# Designing a minibinder for a Chitinophagaceae PepSY-like protein

A helix-borne tyrosine marks the binding site on this target, a beta-lactamase-inhibitor-like PepSY-like domain-containing protein from Chitinophagaceae. All structures and binding effects here are computed, not measured.

Target: MKFLLVTLISVLSLVNTKAQASDDVNVSAAVLASFHSAFKNASDVKWKTSGDYYKADFVVNEQYVTAYYDDNASLVAVTRNINSYQLPVTLQTKLKASYEKYWISDLFELSNENGVSYYVTVENGDTKITLKSANASDWNVYQKQNKS

Starting binder: DEEEDLLLDLSMFLWELKGMRRRMEYDLRKAREKGDEELERWLVEYFKKEAKRMYKSFMRELRERRKR

Modelled complex:
Amino acid sequence: MKFLLVTLISVLSLVNTKAQASDDVNVSAAVLASFHSAFKNASDVKWKTSGDYYKADFVVNEQYVTAYYDDNASLVAVTRNINSYQLPVTLQTKLKASYEKYWISDLFELSNENGVSYYVTVENGDTKITLKSANASDWNVYQKQNKS
Amino acid sequence: DEEEDLLLDLSMFLWELKGMRRRMEYDLRKAREKGDEELERWLVEYFKKEAKRMYKSFMRELRERRKR
């Protein structure tokens, strides 16, 4: 899952970061070649399978990035963990206004064939809400969980 | 407008810091309720590092935006 930063915070409320498993996965030569061509400065690269995809988690310019490849070695999606001030301005102001008393536990940009979308998870002691924006203007509830 | 952009950047950063403080208070309370002193100590160190990281990231963003 995403996030080294945010997943660690959530995992740490329940589980130690030392318990993160690293998977061995056999990544095809075609996928590896495509990855190295696209992300020349990547470090700390870790490969997993995720559903029907190969998933590379890595670091570029101190940002956590995930790249998803299908079995034809096509790059089908990229996510990049960002800070709130890297969001489009309309999303920044709406997020703060609607969720002022929450904290951000995950925030990433997703790029795929349909364009760019944003996902933010906000929490308080009682609830965890993931919002999605596909238009850089509006947040819509994607998922909501009560923490009990 | 450069002044408006700076005020918004600062507003967002301060909101994120306040959120991190609320998360820290919540996590520490949960650790204390369990009597888990090792987790409590780890959480204090974690949030110290996270605050430094957030500050450095914000200052870098301000410098990069001013160059544009």
């Amino acid at each position: 899952m995403k996030f080294l930063l945010v997943t660690l915070i959530s995992v740490l409320s329940l589980v130690n970061t030392k318990a993160q498993a690293s998977d061995d996965v056999n990544v095809s030569a075609a996928v590896l070649a495509s990855f190295h061509s696209a992300f020349k400065n990547a470090s700390d690269v870790k490969w997993k399978t995720s559903g029907d995809y190969y998933k590379a988690d890595f670091v570029v310019n101190e940002q956590y990035v995930t790249a998803y490849y299908d079995d034809n070695a096509s790059l089908v999606a990229v996510t990049r963990n960002i800070n709130s001030y890297q969001l489009p301005v309309t999303l920044q102001t709406k997020l703060k206004a609607s969720y002022e008393k929450y904290w951000i536990s995950d925030l990433f940009e997703l790029s795929n064939e349909n364009g760019v979308s944003y996902y933010v998870t906000v929490e308080n002691g009682d609830t965890k809400i993931t919002l999605k924006s596909a238009n850089a203007s509006d947040w819509n509830v994607y998922q909501k969980q009560n923490k009990s | 407008d450069e002044e408006e952009d700076l005020l918004l950047d600062l507003s967002m950063f301060l909101w994120e810091l306040k959120g991190m403080r609320r998360r820290m208070e919540y996590d520490l309370r949960k650790a204390r309720e369990k009597g888990d002193e090792e987790l409590e100590r780890w959480l204090v160190e974690y949030f110290k590092k996270e605050a430094k990281r957030m500050y450095k990231s914000f200052m870098r963003e301000l410098r990069e935006r001013r160059k544009r």

The binder's second helix meets that tyrosine, target Y85, while its first runs from target V89 to W103. Each mutant is made from the working design, the best so far, and compared with it. Changes always refer to binder residues.

## 1. L8→F + E16→S

In the first helix, L8 rests on target V89 and T93, while E16 hydrogen-bonds to target S84 and touches I104. Is predicted binding gained or reduced?

Greatly reduced. F8 trades target T93 for Q92, and S16, probably too short, loses the hydrogen bonds. Either change could be responsible.

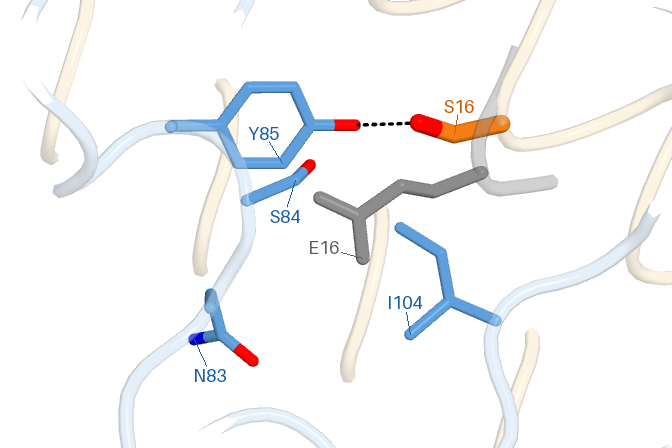
E16→S near target S84 and Y85, with the old side chain gray, the new orange and the target blue. Throughout, dashed lines are the polar contacts of just the one model drawn; the text follows the consensus of the predictions, so the two can differ.

## 2. L8→V

Valine replaces the leucine against target V89 and T93. Is modelled binding tightened or loosened?

Loosened sharply, by the look of it, with no reliable placement. Valine is shorter and less suited to helices, so leucine's reach and shape may both matter.

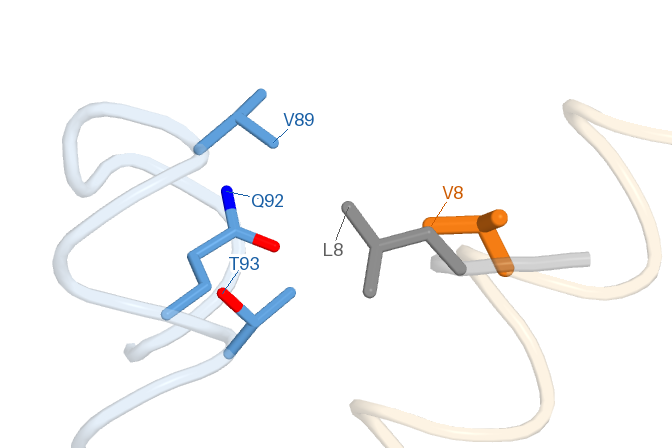
L8→V overlaid on the earlier pose, near target V89, Q92 and T93.

## 3. M12→A + R23→Q

M12 lies against target Q92 and K96, and R23 against target W103. True or false: this mutant is predicted to bind less tightly.

True, by a wide margin, and its position is uncertain. Alanine probably leaves a gap where methionine packs, though the changes are not separated.

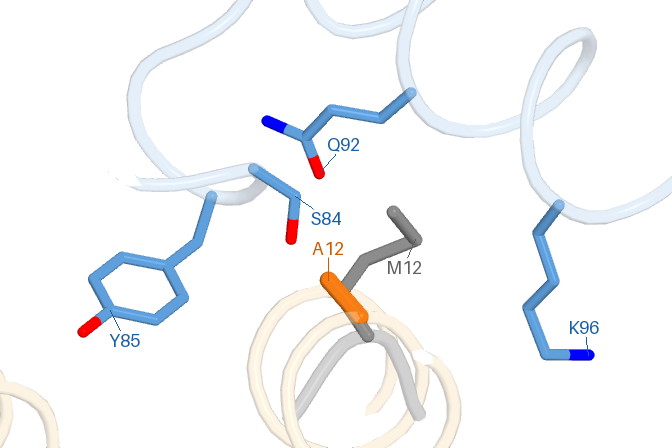
M12→A overlaid on the earlier pose, near target Q92 and K96.

## 4. M12→Q + S57→D

M12 contacts target Q92 and K96; S57, in the second helix, hydrogen-bonds to target N83 and Y85. Does this pair do anything to predicted binding?

Not really, and the working design stays. The binder sits differently, with neither new residue in steady contact, so the tie says little about the original interface.

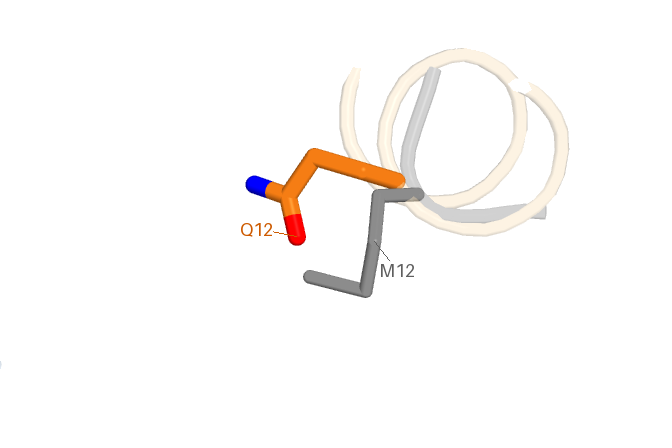
M12→Q with the old binder overlaid on the new pose and no target residue close enough to draw.

## 5. R23→A + L43→Q

Say we replace R23, against target W103, and second-helix L43, which has no lasting target contact. Gain, loss or no real change in predicted binding?

Gain, and this becomes the working design. A23 still touches W103 and Q43 stays off the interface. The binder shifts, adding hydrogen bonds from E16 to target N83 and from M54's backbone to target Y85. These may explain the gain, but neither change can be credited alone.

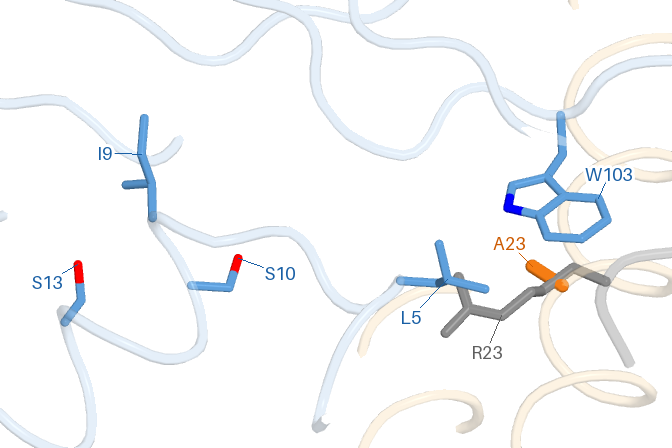
R23→A near target W103, L5 and I9.

## 6. R53→K

In the working design, second-helix R53 hydrogen-bonds to target E62's backbone and rests on Y64. Any benefit from lysine?

None; it is a predicted liability. K53 makes no steady contact, the binder shifts, and E16 loses target N83. Charge is preserved, so arginine's flat, hydrogen-bonding tip probably matters.

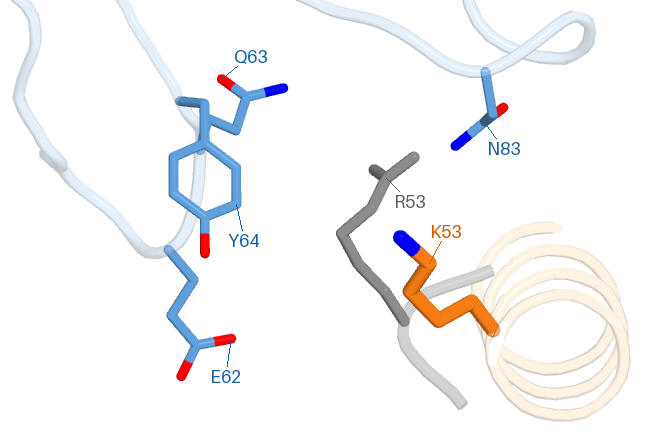
R53→K near target E62 and Y64.

## 7. D27→L + R60→K

First-helix D27 touches target L4, and second-helix R60 hydrogen-bonds to target N61's backbone. Is computed binding gained or reduced?

Reduced. L27 only grazes target V11, and K60 target E62. The binder shifts and M54 loses its bond to target Y85, so the cost may come from the overall repositioning.

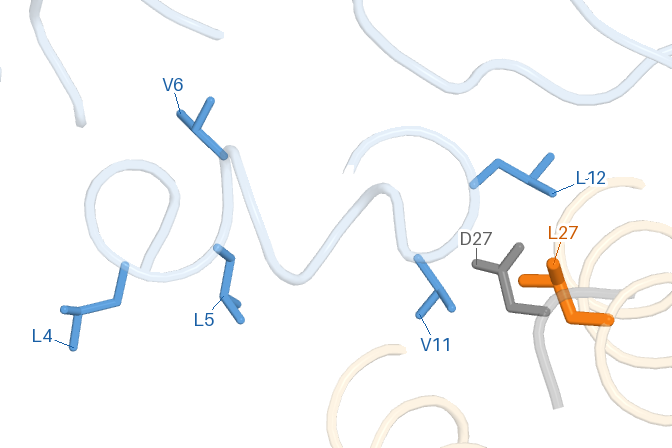
D27→L near target L4 and V11.

## 8. A23→L + E61→S

A23 touches target W103, and second-helix E61 lies against target Y85. Is predicted binding tightened or loosened?

Much loosened, it appears, with no dependable pose. Serine may cover too little of the tyrosine ring, or branched leucine may fit poorly beside the tryptophan.

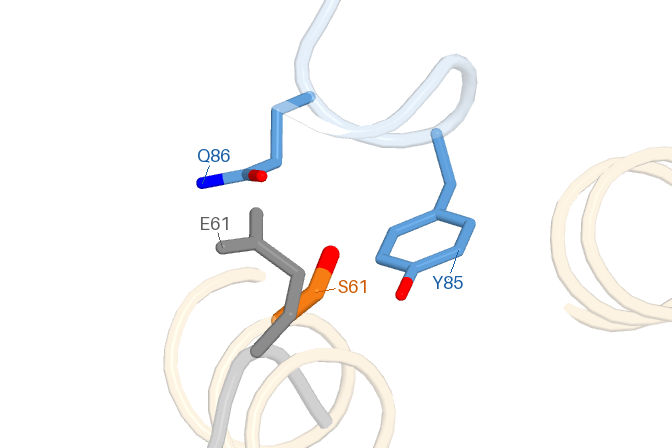
E61→S near target Y85 and Q86.

## 9. W15→K + R53→H

First-helix W15 nestles among target L95, K96, E100 and I104 and hydrogen-bonds to E100's backbone. R53 contacts target E62 and Y64. True or false: modelled binding weakens.

True, drastically, and no clear placement emerges. Lysine lacks tryptophan's broad ring and histidine lacks arginine's reach; either could be costly.

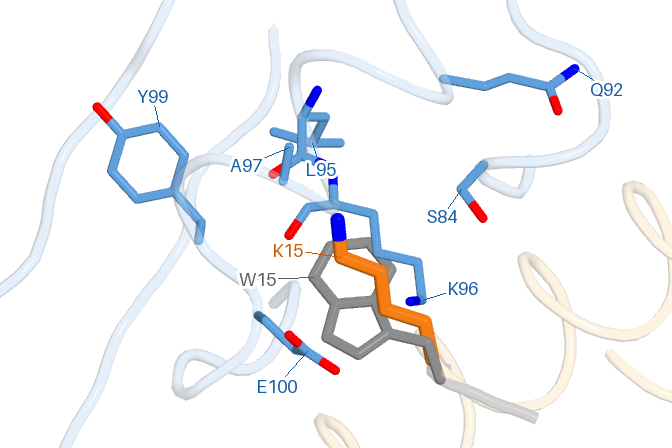
W15→K overlaid on the earlier pose, near target L95, K96 and E100.

## 10. M12→Q

M12 now touches target Y85, Q92 and K96. Does glutamine alone do anything to predicted binding?

Yes, it weakens it greatly and leaves the pose unresolved. Glutamine is similar in length but polar, suggesting this site prefers a hydrophobic chain. Mutant 4 tolerates it, but with another change and a different pose.

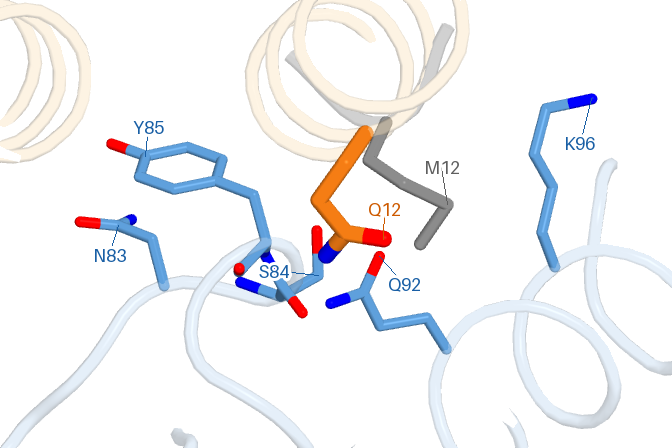
M12→Q overlaid on the earlier pose, near target Y85, Q92 and K96.

## 11. G19→E + R60→E

Say glutamate replaces both first-helix G19, which brushes target W103, and R60, bonded to target N61. Gain, loss or no real change in computed binding?

A large loss, without a trustworthy pose. E19 may crowd the tryptophan, and E60 may be repelled by nearby target E62.

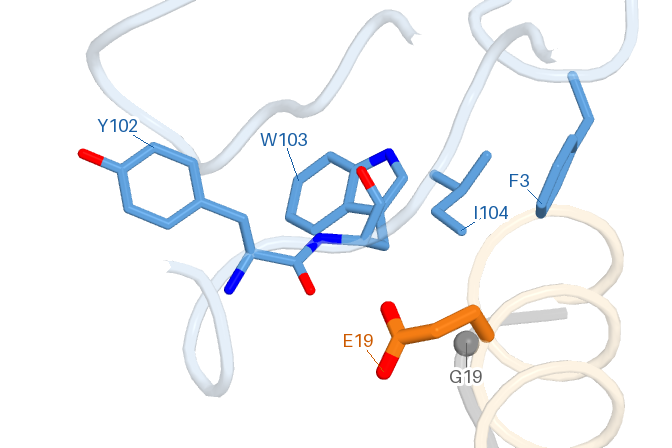
G19→E near target Y102, W103 and I104.

## 12. E16→Q

E16 hydrogen-bonds to target N83 and S84 and touches I104. Any benefit from its neutral counterpart?

None; the predicted penalty is large. Q16 keeps those hydrogen bonds, though binder R53 and M54 lose theirs to target E62 and Y85. The local contacts do not explain so large a drop.

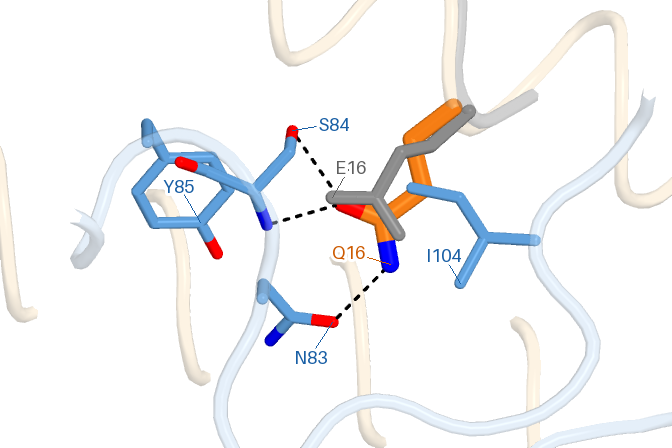
E16→Q near target N83, S84 and I104.

## 13. W15→Y

W15 fills the space among target L95, K96, E100 and I104. With tyrosine, is predicted binding gained or reduced?

Heavily reduced, and the binder cannot be placed reliably. An aromatic ring alone seems insufficient: tyrosine is smaller and lacks the ring NH suited to bonding with E100's backbone.

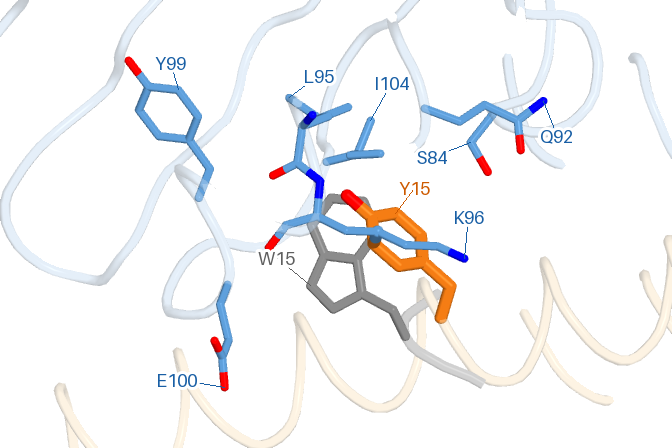
W15→Y near target L95, K96, E100 and I104.

## 14. D9→A

First-helix D9 only skims target Y85. Is modelled binding tightened or loosened?

Tightened, by the look of it, and A9 joins the working design. It lightly touches target Y85 and Q92, while binder L8 gains Q92 and M12 gains S84. Alanine favors helices and removes a charge at the interface edge, which may help its neighbors settle.

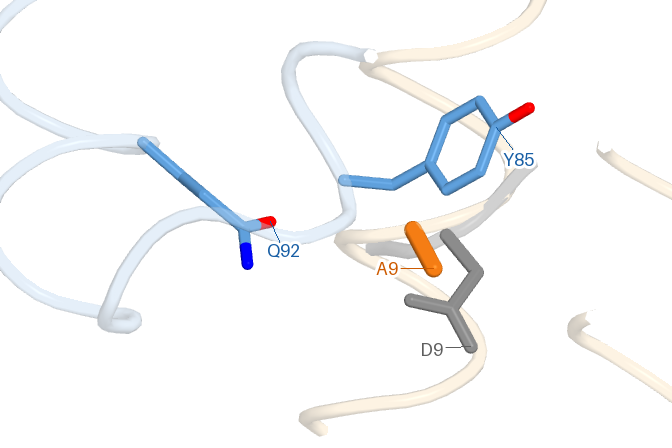
D9→A near target Y85 and Q92.

## 15. A23→R + M54→L

A23 touches target W103, while second-helix M54 grazes target N83 and Y85. True or false: this mutant is predicted to bind less tightly.

False; the prediction is tighter, and both changes carry forward. The restored R23 lies on W103, L54 packs against Y85, and binder R22 gains contact with target K101. Both new residues suit aromatic partners, so either may contribute.

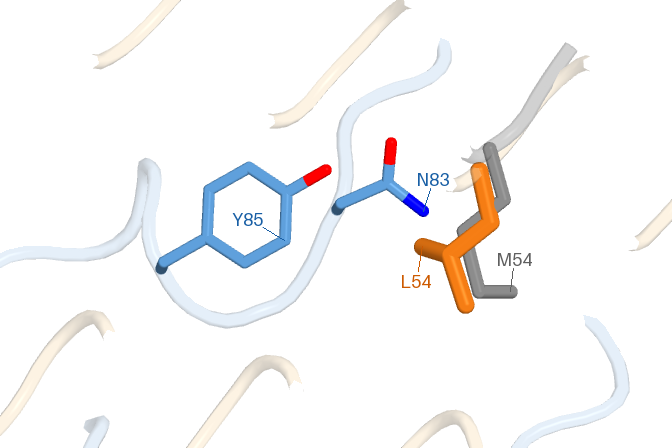
M54→L near target N83 and Y85.

## 16. S11→E + R65→I

First-helix S11 brushes target K96, and second-helix R65 hydrogen-bonds to target Y85's backbone. Does this pair do anything to computed binding?

Yes, it weakens it. E11 forms no salt bridge with K96, and I65 has no steady contact. The lost backbone bond is a plausible cause, though not isolated.

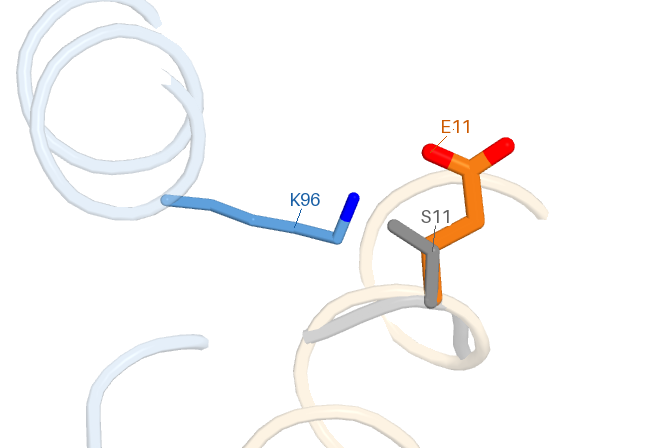
S11→E near target K96.

## 17. M12→E + E61→K

Say we replace M12, now against target S84, Y85, Q92 and K96, and E61, against Y85. Gain, loss or no real change in predicted binding?

A steep loss, with the pose in doubt. Burying a charge at position 12 is probably costly even near K96, though the charge reversal at 61 may contribute.

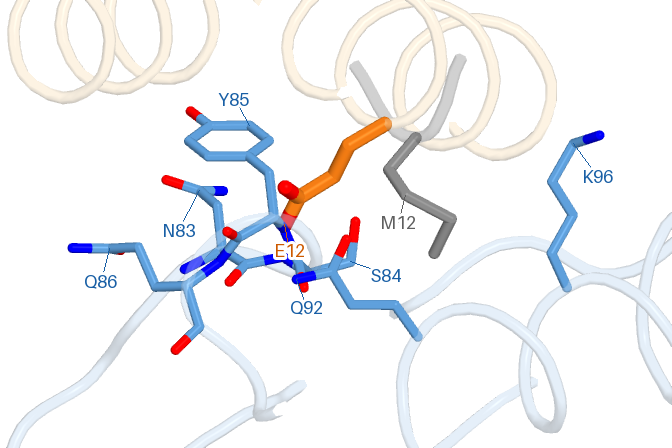
M12→E overlaid on the earlier pose, near target Y85, Q92 and K96.

## 18. E16→Q + R60→K

E16 hydrogen-bonds to target N83 and S84, and R60 rests on target N61. Any benefit from this pair?

No predicted benefit, no harm, and the working design stays. Q16 keeps the hydrogen bonds, and K60 bonds to N61's backbone. Both changes appear in earlier losing mutants, so their effects seem to depend on context.

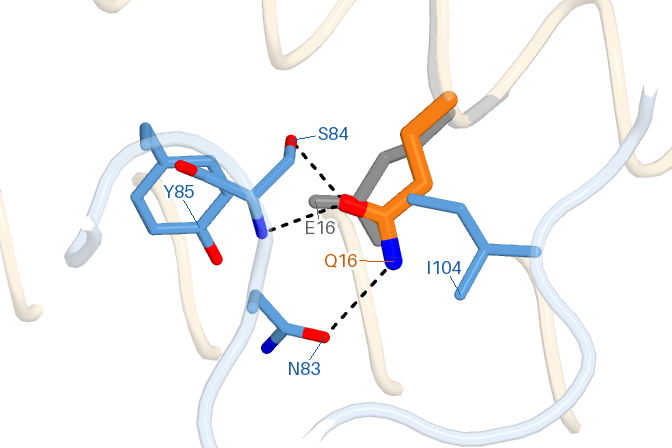
E16→Q near target N83, S84 and I104.

## What the target wants

The best design is mutant 15, which differs from the start by D9→A + L43→Q + M54→L and is predicted to bind far better.

Final binder: DEEEDLLLALSMFLWELKGMRRRMEYDLRKAREKGDEELERWQVEYFKKEAKRLYKSFMRELRERRKR

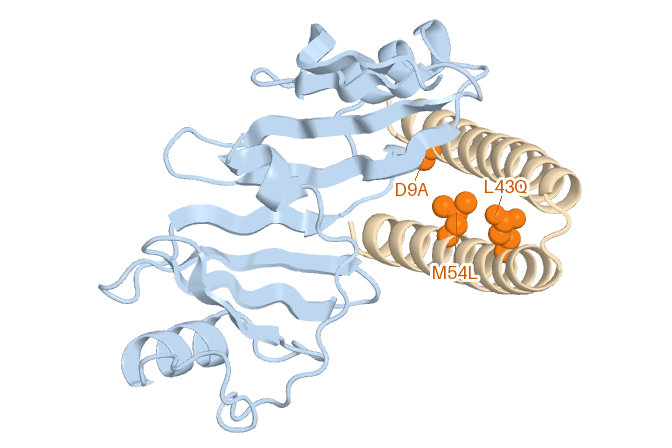
The final complex, with the target pale blue, the binder pale orange and the changed side chains as orange spheres.

On the binder's first helix, the predictions favor leucine at 8 against target V89 and T93, methionine at 12 against Q92 and K96, and tryptophan at 15 between L95 and I104. Position 16 needs the reach to hydrogen-bond with target N83 and S84, and glutamate is the safer choice. Alanine beats aspartate at 9. R22 bonds to the backbone of target residues 100–102, while R23 and Y26 cover target W103.

On the second helix, the favored design surrounds target Y85 with packing from L54, F58 and E61 and hydrogen bonds from S57 and R65, although these positions are never varied alone. Arginine is preferred at 53, reaching target E62 and Y64.

The predictions argue against shrinking L8 or W15, making position 12 polar, or replacing R53 with lysine. Less certainly, they discourage glutamate at 19 or 60. Even substitutions that look conservative can be costly here.